User: How does this 83-residue minibinder sit on its target, a four helix bundle protein from Wenzhouxiangella sp. AB-CW3?

Target: MTVWKEGVSLAADICRLTRHFPRQVQFGLGLQMQRSAISVPSNIAEGAARGSEKELLRFLKISRGSLMELDTQIRIASEIELFDQPETLLERIRVQNAKLNALIQTQKAKLL

Starting design: GIEKLRELLREAGVEVSDETLEHLYKALARIYKKLREMLAEDPEIFARVFILAVKNLGKNVGIKLSEEDARKIYEAAEEGLFN

Here is the predicted structure of the unmutated complex.
Amino acid sequence: MTVWKEGVSLAADICRLTRHFPRQVQFGLGLQMQRSAISVPSNIAEGAARGSEKELLRFLKISRGSLMELDTQIRIASEIELFDQPETLLERIRVQNAKLNALIQTQKAKLL
Amino acid sequence: GIEKLRELLREAGVEVSDETLEHLYKALARIYKKLREMLAEDPEIFARVFILAVKNLGKNVGIKLSEEDARKIYEAAEEGLFN
Repeated sequence: MTVWKEGVSLAADICRLTRHFPRQVQFGLGLQMQRSAISVPSNIAEGAARGSEKELLRFLKISRGSLMELDTQIRIASEIELFDQPETLLERIRVQNAKLNALIQTQKAKLL
Repeated sequence: GIEKLRELLREAGVEVSDETLEHLYKALARIYKKLREMLAEDPEIFARVFILAVKNLGKNVGIKLSEEDARKIYEAAEEGLFN
């Protein structure tokens, strides 16, 4: 599943980014970003493993929520100058959000 | 194996049904293998991503694993837990 692999790649890059945050924020905002990032692919995998369309839809929505949390956290981190040029990460999130929404719409259609 | 995972969960203060244990074991084994393939050239990041995934999968079945407990599962995976 392509969206899952992209989510893993994003989570890995968030871990690489946040390991360089000052120690005072590594265990606060940094850890929050890592948790949000890993929740995206983890919930996609969990939904797929549950074996029902209803459960898949539920976990895809949880994943989408985590992706939007990460969007906010990236904007905050950039605003307080923990890193520069958030645009590439935000565009990756926008693209992944579009793919996730498409999957959600597909699953909703199956339940009608 | 699967009984080693049960032992690690018990050390973390967690008791699970056979069904939950089997679900976790299969899910963790699948994710471990795929993450190892994807992040093979970055072992520090692989370990970190897997540890976070362990905690998230635990949460999905009502288990709250500490960082330390999730790390023990990672260490067991490197020693053959999912073989």

Reply: The structures are computed, and every effect on binding is a model's judgment of the interface, not a measurement. The binder's second helix covers the target's W4, K5 and V8, while its third runs along target helices from A12 to R50. Binder D42 and E44 form salt bridges with target R16 and R19.

User: Binder H23 hydrogen-bonds to target E46. Does H23Y gain or lose affinity?

Reply: It loses much of its predicted affinity. The complex cannot be modelled reliably, so no contacts explain why.

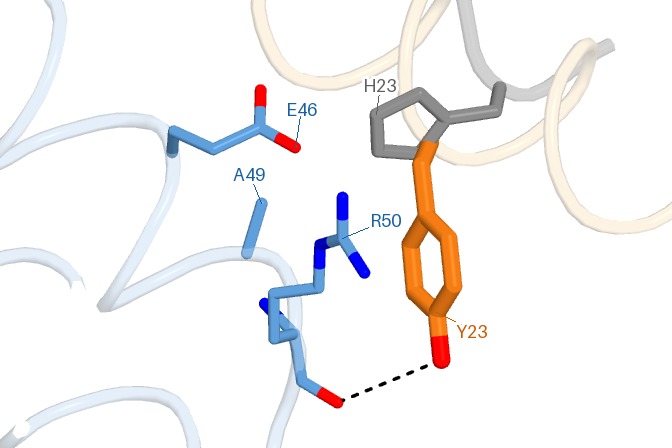
H23Y beside target E46, A49 and R50, with the old side chain gray, the new one orange and target residues blue. Throughout, dashed lines are the polar contacts of just the one model drawn; the text follows the consensus of the predictions, so the two can differ.

User: Binder K34 rests against target W4. Should K34W be avoided?

Reply: Yes, predicted binding drops sharply. No dependable placement emerges; a bulky indole may not fit beside the target's own tryptophan.

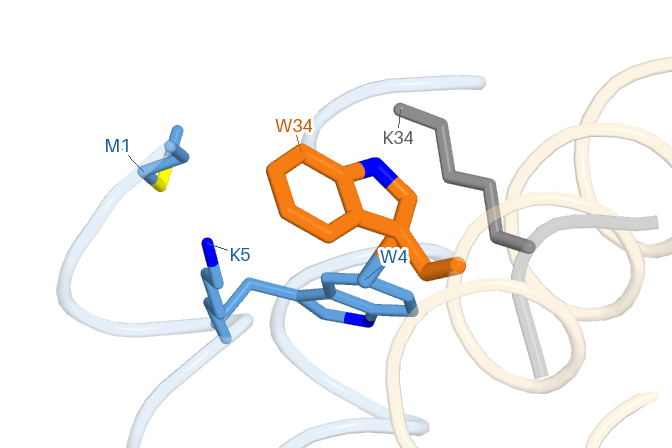
K34W with target M1, W4 and K5.

User: Binder N60 hydrogen-bonds to target N43, touches E46 and F59, and bonds to R50 through backbone. Is N60Q expected to keep, gain or lose binding?

Reply: It is likely to lose heavily, and its position is uncertain. The amide survives, so the extra length may be the problem.

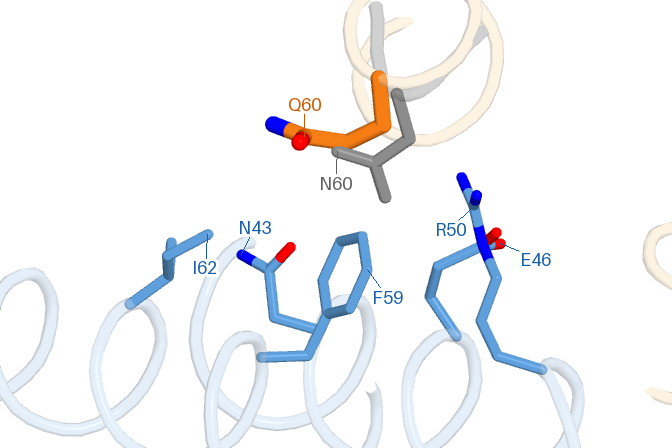
N60Q laid onto the earlier pose, with target N43, E46, R50, F59 and I62.

User: Could K34Q, replacing the lysine against target W4, weaken the interaction?

Reply: Unlikely; it is predicted to strengthen it and becomes the running best. Glutamine still lies against W4. It may help by staying slim, unlike tryptophan, while removing a positive charge near target K5.

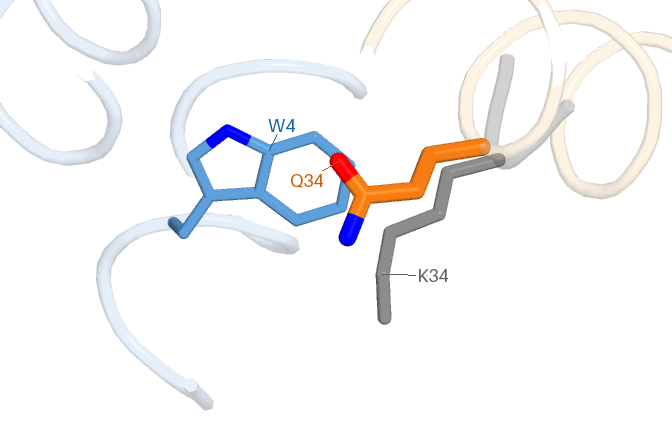
K34Q with target W4.

User: Binder H23 and L57 touch target E46, and A53 touches I38. Do H23Y, A53V and L57F together gain or lose affinity?

Reply: They gain predicted affinity, and all carry forward. Y23 hydrogen-bonds to target E46 and R50 and lies against A49, F57 meets A45 and E46, and V53 grazes I38 and S42. Binder N56 adds hydrogen bonds to target S42 and N43. The rings may cover this patch better, but no replacement can take sole credit. H23Y fares badly alone in the starting design, so context seems to matter.

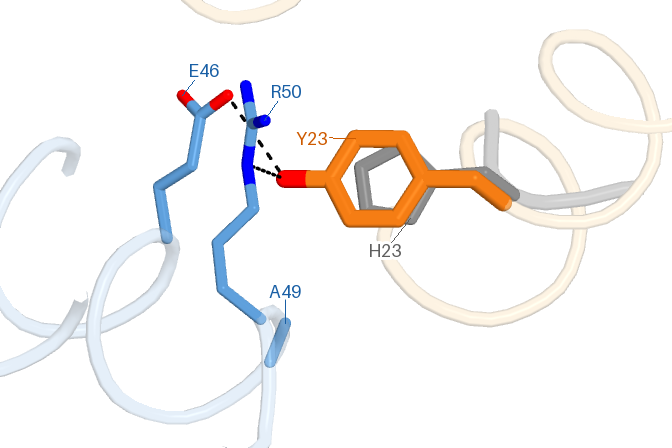
H23Y with target E46, A49 and R50.

User: Should N56D be avoided, given those bonds from binder N56 to target S42 and N43?

Reply: Yes, modelled binding falls steeply. Aspartate bonds to target S39 and S42 but not N43, and binder Y23 loses its bond to target R50. A negative charge may be unwelcome near target E46.

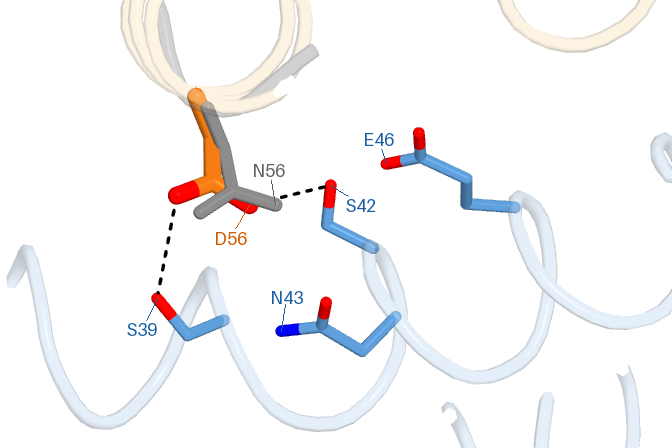
N56D with target S39, S42, N43 and E46.

User: Replacing that same asparagine, is N56E expected to keep, gain or lose binding?

Reply: It is likely to lose a great deal. Glutamate bonds only to target S39, and binder Y23 parts from target A49 and R50. Both acids lack asparagine's hydrogen-bond donor, which may matter here.

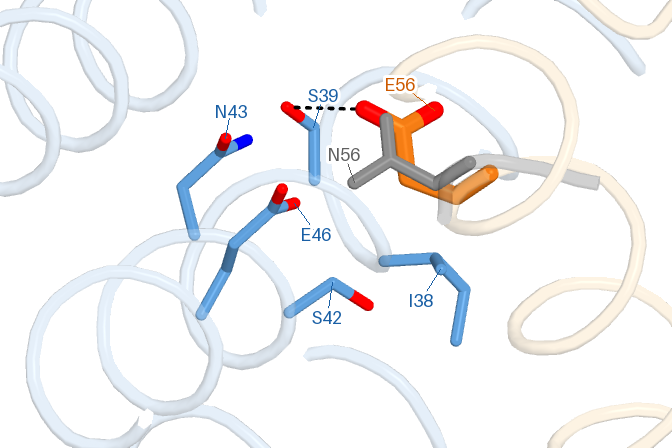
N56E with target I38, S39, S42, N43 and E46.

User: Binder I45 nestles against target A12, C15 and R16. Could I45A weaken the interaction?

Reply: Yes, it likely weakens it. Alanine only brushes target A12, R16 and R19, probably leaving underfilled a space that isoleucine's hydrophobic bulk occupies.

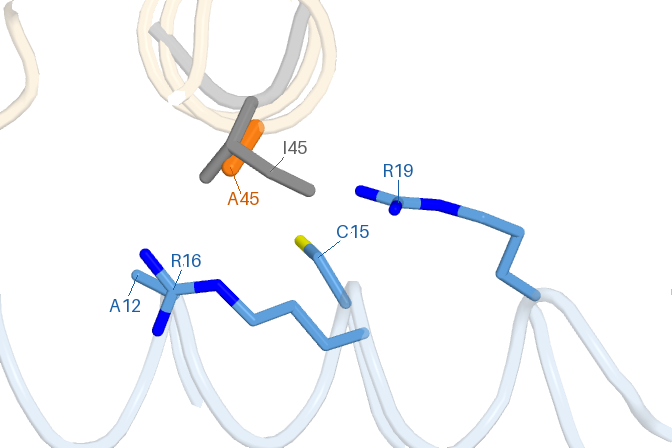
I45A with target A12, C15, R16 and R19.

User: Binder I31 touches target W4, L52 touches target Q34 and I38, and F57 touches A45 and E46. Do I31N, L52R and F57W together gain or lose affinity?

Reply: They lose predicted affinity by a wide margin, with no trustworthy arrangement. Arginine near target R35 could be repelled, but the three effects cannot be separated.

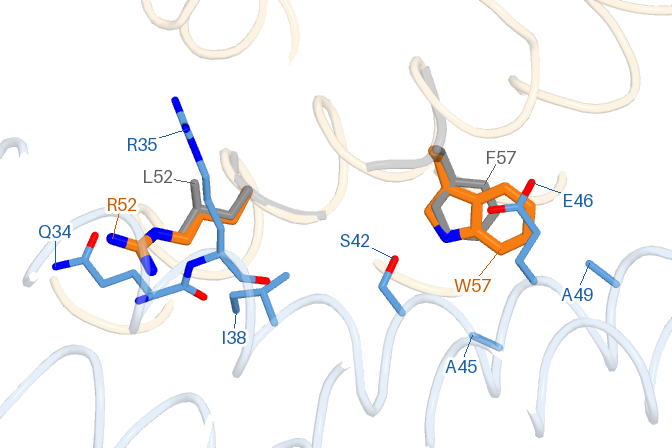
F57W and L52R laid onto the earlier pose, with target Q34, R35, I38, S42, A45, E46 and A49.

User: Should L52Q, replacing the leucine against target Q34 and I38, be avoided?

Reply: No, it boosts predicted binding and joins the running best. Q52 lies against target R35 and I38, and binder L39 reaches target V8, although binder N56 loses its bond to target N43. A neutral polar tip may suit this spot beside an arginine.

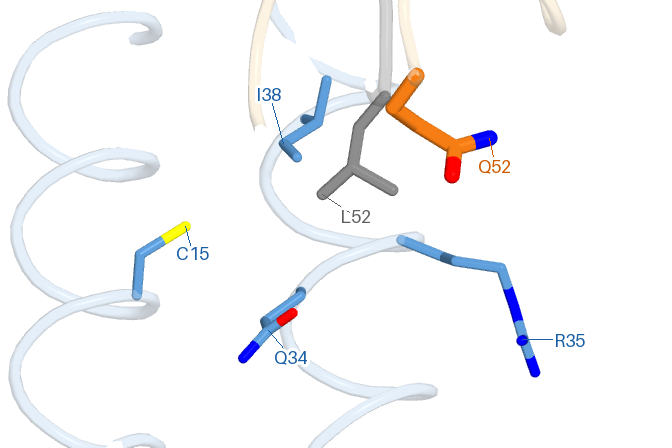
L52Q with target C15, Q34, R35 and I38.

User: Binder F57 leans on target E46. Is F57R expected to keep, gain or lose binding?

Reply: It is likely to lose substantially. Arginine forms a salt bridge with E46, yet binder Y23 loses touch with target A49. The ring's shape apparently matters more than pairing charges.

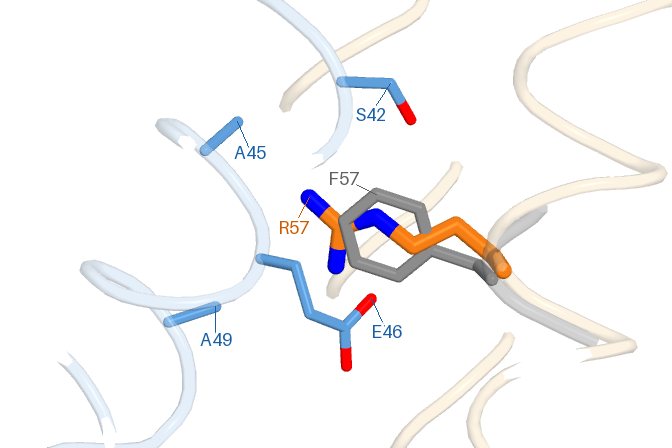
F57R with target S42, A45, E46 and A49.

User: Binder I45 touches target A12, C15, R16 and R19, Q52 touches R35 and I38, and F57 touches E46. Could I45E, Q52N and F57A together weaken the interaction?

Reply: Yes, the predicted weakening is severe, and the binder finds no convincing position. Lost hydrophobic packing is a plausible cause, though no replacement is isolated.

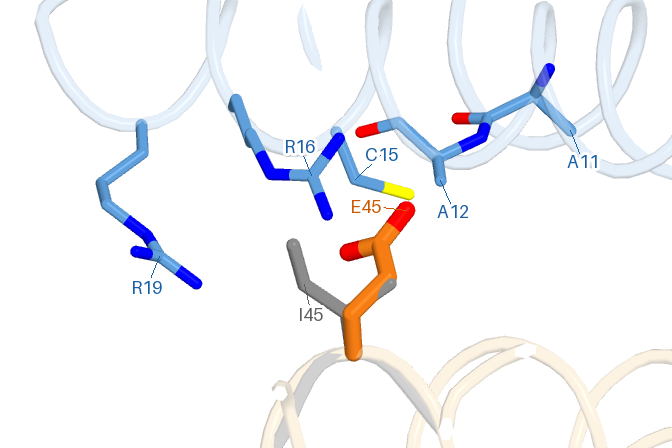
I45E laid onto the earlier pose, with target A11, A12, C15, R16 and R19.

User: Binder L39 touches target V8. Does L39R gain or lose affinity?

Reply: It suffers a large predicted loss. Arginine makes no lasting target contact, and binder M38 comes away from target W4, K5 and V8. The charge probably disrupts this largely hydrophobic patch.

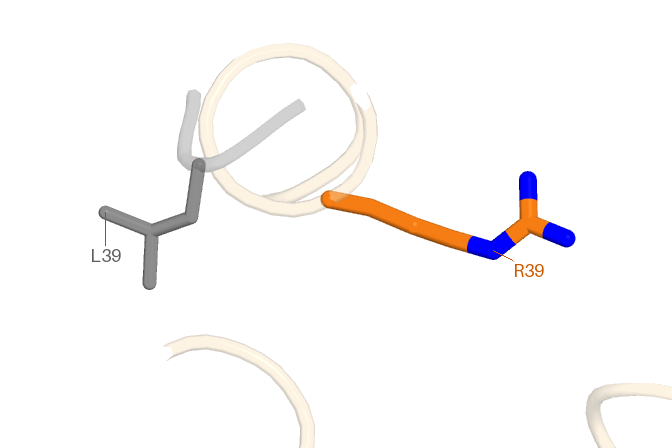
L39R with the old binder laid onto the new pose and no target residue near enough to draw.

User: Binder Y23 and N60 both bond to target E46 and R50, and M38 covers W4, K5 and V8. Should Y23H, M38E and N60E together be avoided?

Reply: Yes, computed binding drops markedly. H23 only skims target E46, A49 and R50, E38 misses V8, and E60 stays against E46 without the hydrogen bond. Any of these could contribute.

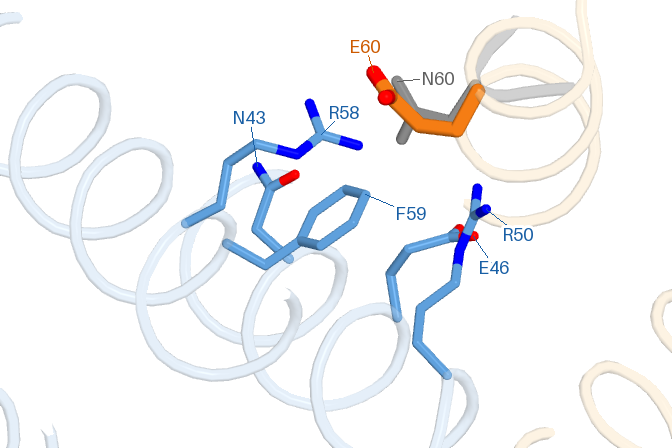
N60E with target N43, E46, R50, R58 and F59.

User: Binder V49 touches target I38, V53 grazes I38 and S42, and N60 meets E46, R50 and F59. Is the combination V49A, V53A and N60S expected to keep, gain or lose binding?

Reply: It is likely to lose considerably, with no reliable geometry. All three side chains shrink, which may leave gaps, but the blame cannot be divided.

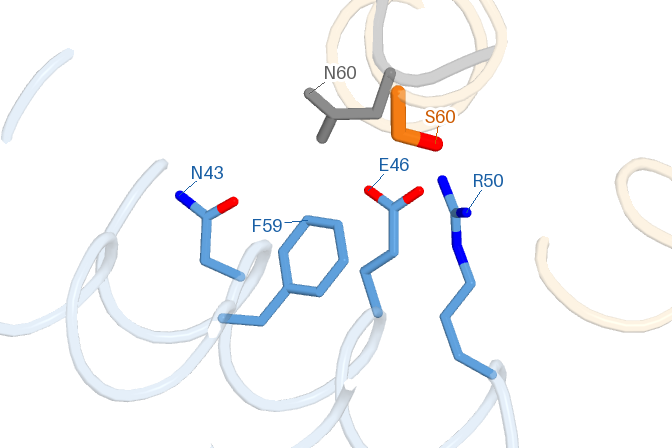
N60S laid onto the earlier pose, with target N43, E46, R50 and F59.

User: Binder D42 pairs with target R16, V49 touches I38, and N56 bonds to S42. Could D42W, V49I and N56S together weaken the interaction?

Reply: Yes, they likely weaken it greatly, and the modelled placement is doubtful. Tryptophan cannot keep the salt bridge, though the other replacements may matter too.

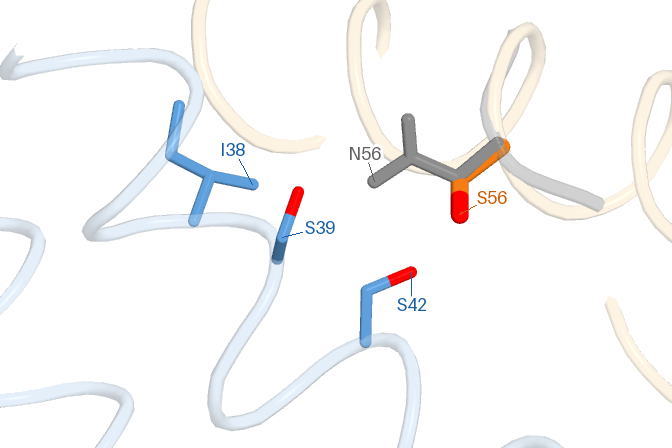
N56S laid onto the earlier pose, with target I38, S39 and S42.

User: Does N56L, replacing the asparagine bonded to target S42, gain or lose affinity?

Reply: Predicted affinity falls a long way. Leucine touches target I38 and S39 but cannot make that bond, and binder Q52 leaves target R35. Together with the acids' results, this suggests the site needs a side chain that is both neutral and polar.

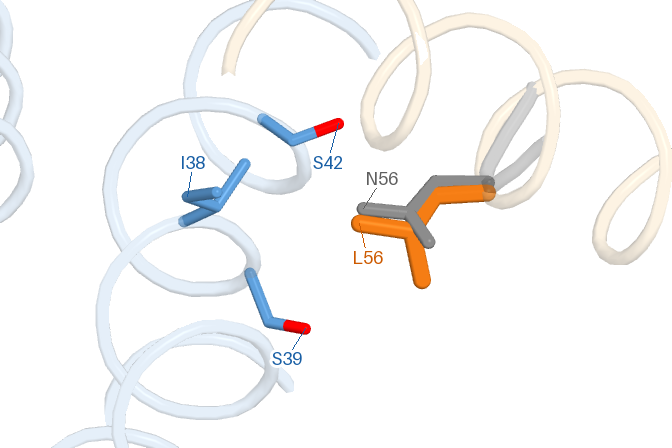
N56L with target I38, S39 and S42.

User: Should F57I, replacing the ring against target E46, be avoided?

Reply: Yes, predicted binding drops strongly. Isoleucine makes only glancing contact with target S42 and E46, and binder Y23 again loses target A49. Phenylalanine may help hold that tyrosine in place.

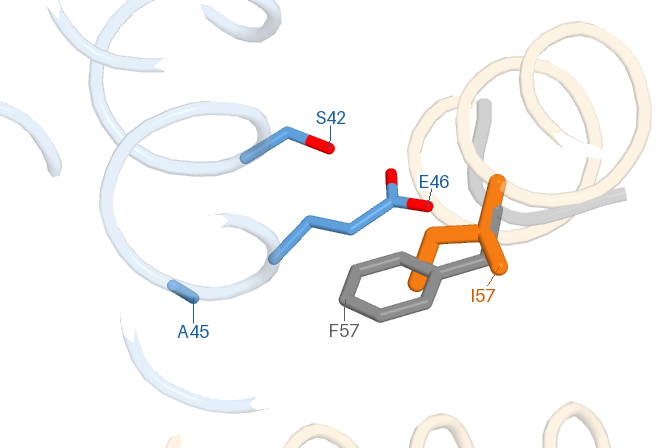
F57I with target S42, A45 and E46.

User: Which design is best overall?

Reply: The one carrying H23Y, K34Q, L52Q, A53V and L57F. Its interface is modelled with confidence, and it is predicted to bind far better than the start.

Final design: GIEKLRELLREAGVEVSDETLEYLYKALARIYKQLREMLAEDPEIFARVFIQVVKNFGKNVGIKLSEEDARKIYEAAEEGLFN

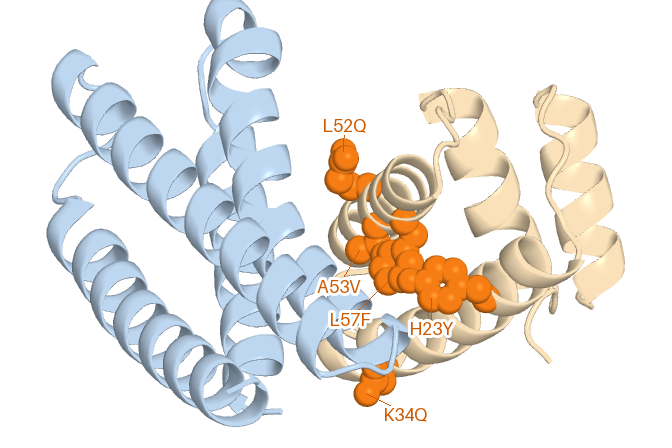
The final complex, with the target pale blue, the binder pale orange and side chains that differ from the start as orange spheres.

User: What does this target want from a binder?

Reply: The predictions favor hydrophobic binder residues L35, M38 and L39 over the target's W4 and V8 patch, and I45 against target A12 and C15. They favor neutral glutamines at binder positions 34 and 52, beside target W4 and R35, and asparagines at 56 and 60, bonding to target S42 and E46. Around target E46, A49 and R50, they favor binder Y23 with F57, introduced alongside V53. The salt bridge from binder D42 to target R16 persists, though no round tests it alone.

On the binder, the predictions argue against tryptophan at 34, arginine at 39, alanine at 45, acids or leucine at 56, arginine or isoleucine at 57, and lengthening 60 to glutamine.